# Side-chain substitutions in a minibinder for a DUF2383 protein

The target is a DUF2383 domain-containing protein from Methylococcaceae.

Target sequence: MRNFEQVKDVLDHGKALHDQIRNYYETLKQQADNSQIRLKMALDYLSRHEDEQKEMLERFEENARSAILDTWLQFAPSDHVEELLANAAPRPDMTVDEVVKMACAFDDALVTLYKEAAAEMDDPKARDVFNNLAEASEKEKQRIIRDTQQMLHEI

Starting binder sequence: DDDDDDELEELLYLLIIFFLFNFRSSFDKILEMISGGADPEDIEYAIERAKRNIVHDIDFAIEMLLEYIEKRRR

Folding the sequences together gives this model.
């Protein structure tokens, strides 16, 4: 279990998690049969979504004040995302519904991670960073559900 | 051969719908940012990302079509 020392360490961890999740979707997309176009479309959407979230964190770190990034914490994060990835056996017969459920589970785990980090912050500006990230992860879960339902309905 | 034509038509239809959905979604996101008063630098970034997303959507469609063509040649 990892122990983080500064706000920037948690943000770097979030970027690594998004990259690992993106790689999981890319692996499934590569394994999917060519006849499973709808599954490939959903995985392509989810993979791009994770890359966007990673880029958002990269931009935040680039623009944030060092006083916020260097703020100290003692935080042993839950490893819910890592557990999900370790237990996620890629199967060539996965359905769109199954991958959407996994995507929602990843976002729920990220919400938990950021809420736990916020709870360890005494500094209100640093706490706001993590509360905003938790809210963003919840909004992204809702967007994924809406977008994939709309895409499946059109398809 | 009729079955092959139906498969191609379905593939093309799905690729067009996927492209249009992603294209619309990218610009809807930019419009929401403008309406919400986002900083110009964040809007410029979102526009640049939308451009990259469009290129990716084209590459995805081409790859799916090339895989279909390769399947038929075998």

All structures and binding effects here are computed rather than measured, so they may be mistaken.

Step 1. The binder receives leucine in place of Arg24, aspartate in place of Tyr45, histidine in place of Arg49 and threonine in place of Glu67. The modelled interaction gets much weaker. Originally, binder Tyr45 hydrogen-bonds to target Glu55 and rests against target Arg59, while binder Arg49 and Glu67 form salt bridges. The variant cannot be placed reliably on the target, so its contacts offer no explanation.

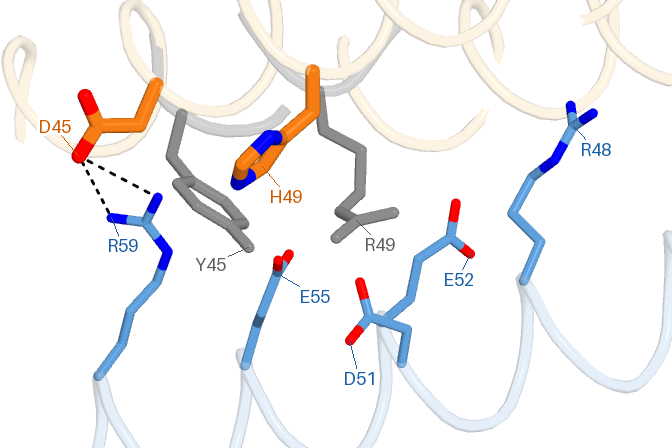
Histidine for binder Arg49 and aspartate for binder Tyr45, with old side chains gray, new ones orange and target residues, including Glu52, Glu55 and Arg59, blue. Throughout, dashed lines are the polar contacts of just the one model drawn; a bond that most other predictions lack is treated as absent in the text.

Step 2. With arginine in place of Glu41 and tyrosine in place of Phe60, the binder falls far short of the starting design in silico. Phe60 lies against target Lys40, Met41 and Asp44, whereas tyrosine keeps only Met41. Binder Glu67 also loses its salt bridge to target Lys40. The added hydroxyl may fit poorly here, although it is not tested alone.

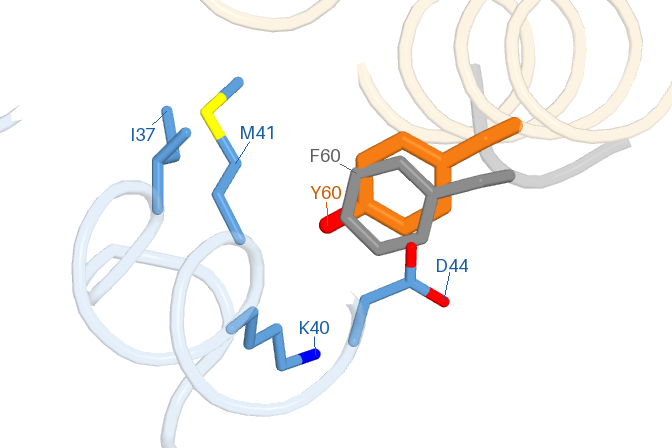
Tyrosine in place of binder Phe60, beside target Lys40, Met41 and Asp44.

Step 3. Alanine replaces binder Ile17, arginine replaces Tyr45, tyrosine replaces Arg49 and asparagine replaces Asp57. This set is predicted to weaken binding greatly. The new Arg45 brings a positive charge close to target Arg59, and neutral Asn57 gives up the salt bridge to target Arg48. Either could contribute to the loss.

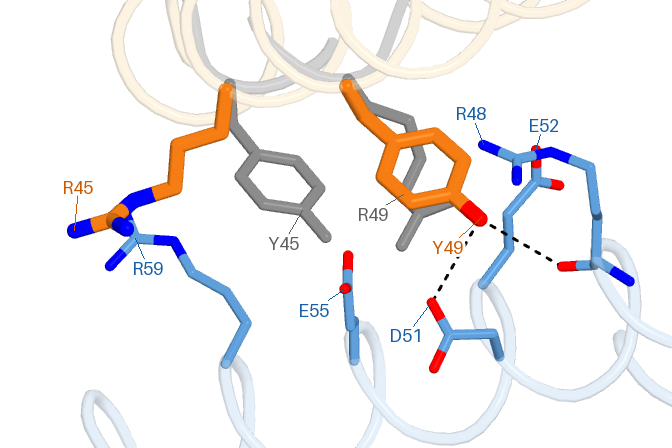
Tyrosine for binder Arg49 and arginine for binder Tyr45, near target Glu52, Glu55 and Arg59.

Step 4. The binder takes leucine in place of Phe18 and arginine in place of Phe60, and underperforms badly in silico. Both original rings contact target Met41 and Asp44, and Phe18 also reaches target Met151. No dependable model of the new complex emerges, but removing both rings plausibly strips away the cover over Met41.

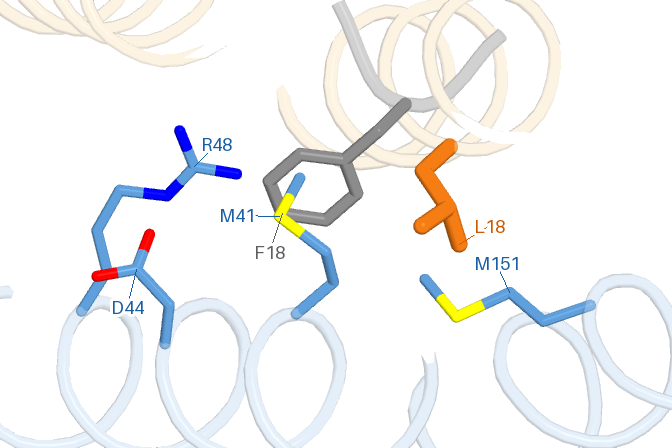
Leucine in place of binder Phe18, with target Met41, Asp44 and Met151.

Step 5. Histidine in place of binder Arg52 and leucine in place of Glu67 make the modelled interaction far weaker. Their respective salt bridges to target Glu55 and Lys40 disappear, although Leu67 still touches target Asn34. Histidine is shorter than arginine and mostly neutral, and leucine is uncharged, so lost charge pairing is a likely cause.

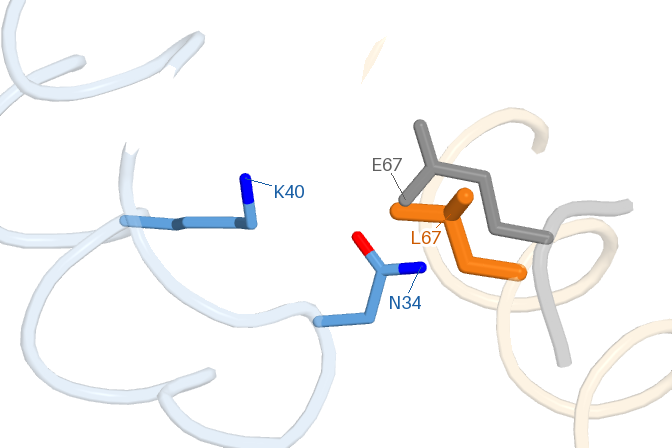
Leucine in place of binder Glu67, near target Asn34 and Lys40.

Step 6. Arginine in place of binder Lys29 and leucine in place of Arg49 are predicted to strengthen binding. Arg29 keeps the salt bridge to target Glu52 and adds one to target Glu140. Leu49 gives up bridges to target Asp51, Glu52 and Glu55 but still leans on Glu52. Those bridges may be worth little, as exposed ones often are, or Arg29 may compensate. Both substitutions carry forward in the best design so far.

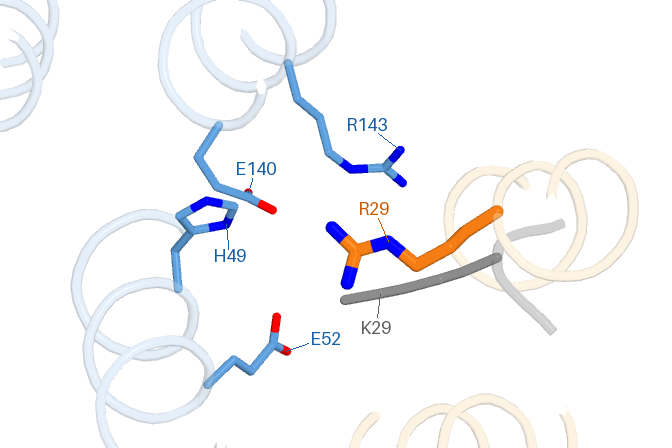
Arginine in place of binder Lys29, among target Glu52, Glu140 and Arg143.

Step 7. With histidine in place of binder Leu14 and glutamate in place of Asp57, the modelled interaction gets much weaker. Leu14 nestles against target Arg38, Met41 and Ile155, and Asp57 pairs with target Arg48. The variant's placement is uncertain, but a polar ring may suit that largely greasy patch poorly, and a longer acid may misalign the charge pair.

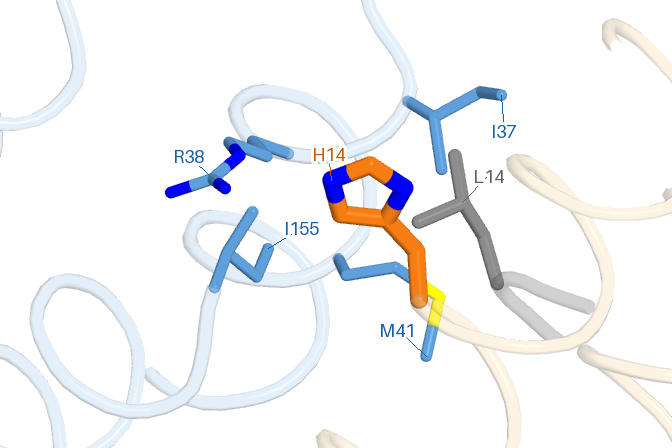
Histidine in place of binder Leu14, with target Arg38, Met41 and Ile155.

Step 8. The binder gets phenylalanine in place of Glu32 and aspartate in place of Glu67. It underperforms the best design so far by a wide margin in silico. Position 32 has little contact with the target either way. Asp67 hydrogen-bonds to target Asn34 but loses the bridge to target Lys40, suggesting that reach matters here as well as charge.

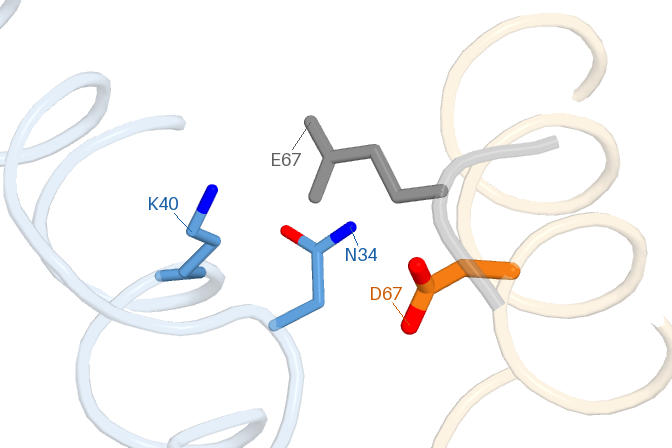
Aspartate in place of binder Glu67, near target Asn34 and Lys40.

Step 9. Lysine returns in place of binder Arg29, alongside glutamate for Asp42, lysine for Arg52 and arginine for Glu67. Predicted binding weakens sharply. Glu42 preserves the bridge to target Arg59, but positions 29, 52 and 67 lose theirs to target Glu140, Glu55 and Lys40, respectively. These losses may add up, and at 29 and 52 they occur even though the charge is conserved.

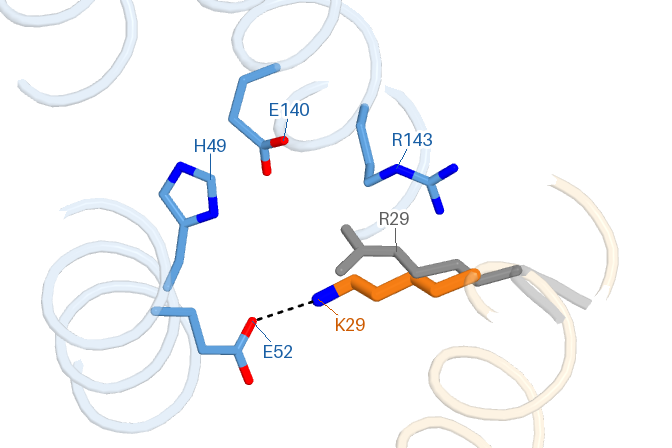
Lysine in place of binder Arg29, among target Glu52, Glu140 and Arg143.

Step 10. With leucine in place of binder Ile17 and tyrosine in place of Phe18, the modelled interaction gets stronger. Position 17 shifts its contact from target Glu154 to Ile155. Tyr18 keeps the packing against target Met41 and Met151 and extends it to Asp44 and Ile155. It also hydrogen-bonds to target Asp44 and Arg48 and to the backbone of target Met41 and Tyr45. A ring with a polar tip seems well matched to this mixed surface, though Leu17 may share the credit. Both are kept.

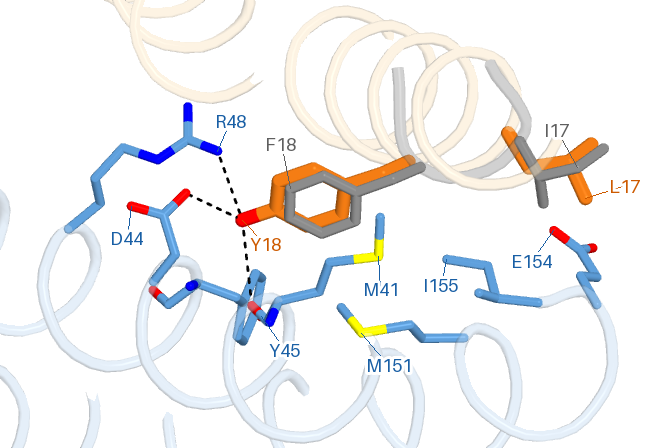
Tyrosine for binder Phe18 and leucine for binder Ile17, with target Met41, Asp44, Arg48, Met151 and Ile155.

Step 11. Tyrosine in place of binder Asn53 and asparagine in place of Glu67 are predicted to weaken binding greatly. Asn53 hydrogen-bonds to target Arg48 and Glu52. The larger ring lies against both and finds new hydrogen bonds, but binder Tyr18 loses its own to Arg48. Asn67 also drops the bridge to target Lys40. The new contacts apparently fail to repay these losses.

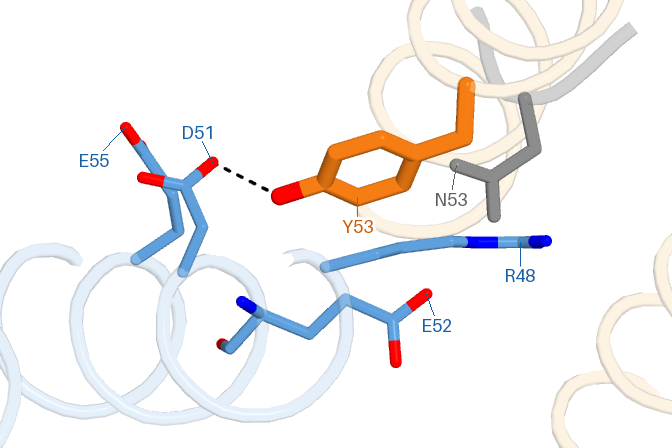
Tyrosine in place of binder Asn53, beside target Arg48, Asp51 and Glu52.

Step 12. The binder takes proline in place of Phe21 and valine in place of Lys71, and underperforms heavily in silico. Phe21 spans target Tyr45, Asp147, Gln150 and Met151, while Lys71 only grazes target Asn34. The new complex cannot be modelled with confidence. Proline is the likelier culprit, since it removes a broad aromatic contact and tends to disrupt helices.

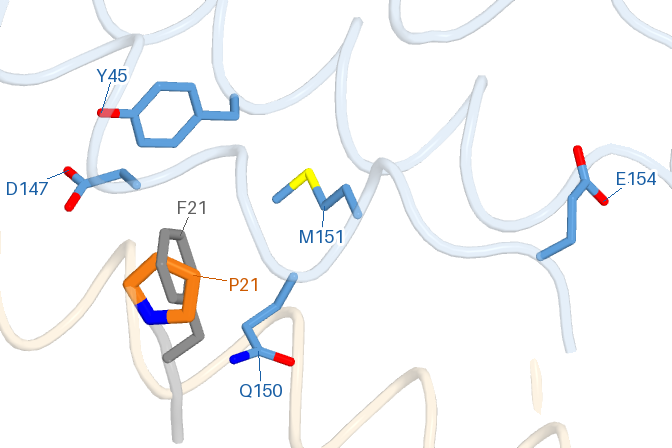
Proline in place of binder Phe21, with target Tyr45, Asp147, Gln150 and Met151.

Step 13. Phenylalanine goes in place of binder Asn53 and serine in place of Asp57. The modelled interaction becomes far weaker. Phe53 rests on target Arg48 without asparagine's hydrogen bonds, and Ser57 makes no lasting contact where aspartate had a salt bridge. Target Arg48 appears to prefer polar partners at these positions.

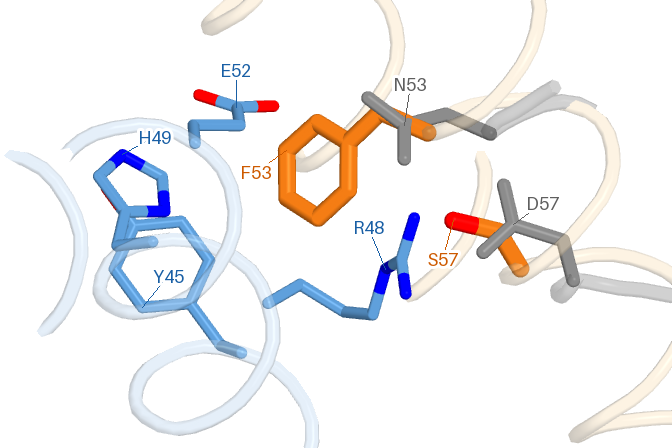
Phenylalanine for binder Asn53 and serine for binder Asp57, near target Arg48 and Glu52.

Step 14. Aspartate in place of binder Ser25 and glutamate in place of binder Tyr45 are predicted to weaken binding. The acids form salt bridges to target Arg143 and Arg59, respectively. However, Asp25 trades serine's hydrogen bond to target Asp147 for a like-charge approach, and Glu45 loses tyrosine's packing on target Arg59 and hydrogen bond to target Glu55. The ring may be worth more than a charge pair.

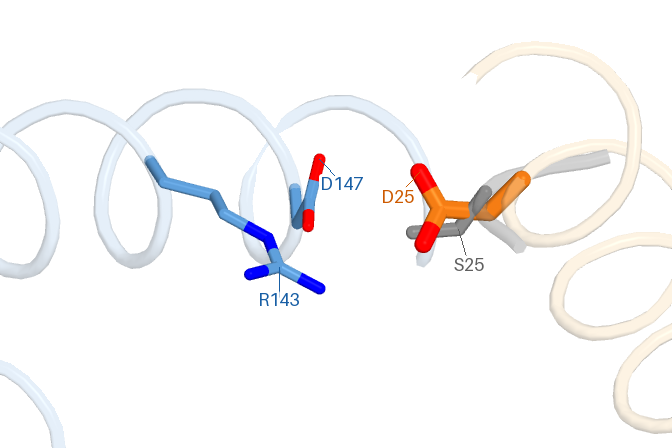
Aspartate in place of binder Ser25, beside target Arg143 and Asp147.

Step 15. The binder receives asparagine in place of Asp1, glutamate in place of Ser25, aspartate in place of Glu48 and valine in place of Met64. It outperforms the best design so far in silico, and all four carry forward. Positions 1 and 48 make no stable target contact. Val64 stays against target Ile37, leaves target Lys40 and gains a backbone hydrogen bond with target Asn34. Binder Leu11 and Glu67 gain contacts with the same target loop, so the smaller side chain may allow a closer fit. Glu25 loses serine's hydrogen bonds and sits near the like charge of target Asp147, which does not explain a gain.

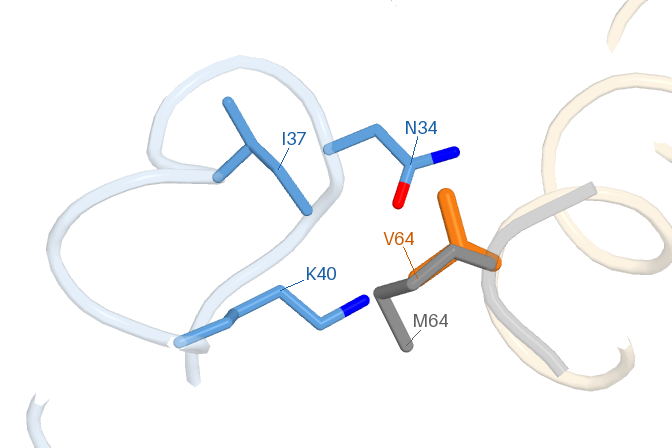
Valine in place of binder Met64, with target Asn34, Ile37 and Lys40.

Step 16. Isoleucine replaces binder Leu14, lysine replaces Asn22, leucine replaces Phe60 and phenylalanine replaces Lys71. Predicted binding is much weaker. Beforehand, positions 22 and 71 have little or no target contact, while Leu14 touches target Arg38 and Ile155, and Phe60 covers target Lys40, Met41 and Asp44. Disturbed packing at 14 or 60 is plausible, but there is no trustworthy model of the complex to confirm it.

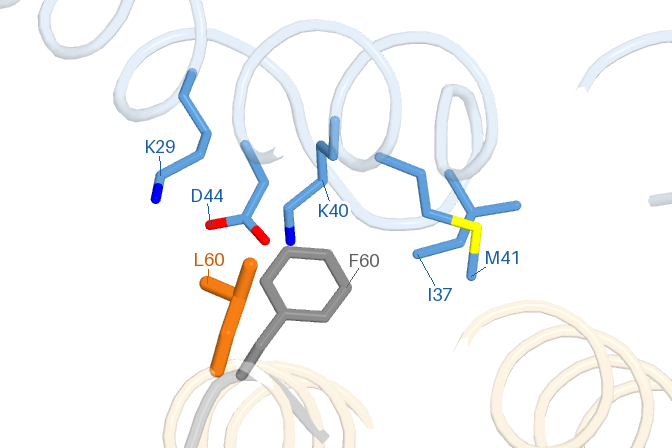
Leucine in place of binder Phe60, overlaid on the earlier design's pose, near target Lys40, Met41 and Asp44.

The best design overall comes from step 15 and includes the substitutions from steps 6 and 10. It far outperforms the starting design in silico, and its interface is predicted with confidence.

Final binder sequence: NDDDDDELEELLYLLILYFLFNFRESFDRILEMISGGADPEDIEYAIDLAKRNIVHDIDFAIEVLLEYIEKRRR

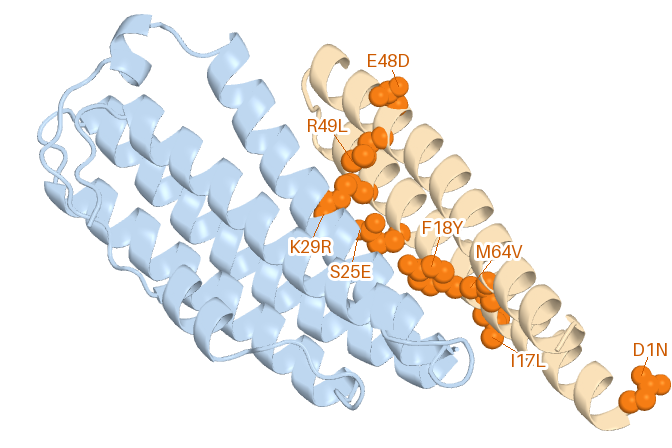
The final complex, with the target pale blue, the binder pale orange and side chains that differ from the start as orange spheres.

The predictions favor a binder that covers target Ile37, Met41, Met151 and Ile155 with hydrophobic side chains: leucines at 11, 14, 15 and 17, phenylalanines at 21 and 60, and valine at 64. Tyrosine at binder position 18 links this patch to target Asp44 and Arg48 through hydrogen bonds.

Around that core, they favor polar partners of suitable length: binder Asn53 for target Glu52, binder Asp57 for target Arg48, binder Tyr45 and Arg52 for target Glu55, an acid at binder 42 for target Arg59, and binder Glu67 for target Lys40. Binder Arg29 and Leu49 are favored as a pair, although Arg29's salt bridges do not persist in the final model.

The predictions argue against removing the binder's interface rings, putting polar groups at 14 or 60 or bulky rings at 53, and assuming that a side chain of the same charge will preserve a salt bridge at 52 or 67. Because every step changes several residues, each of these single-position preferences remains an inference.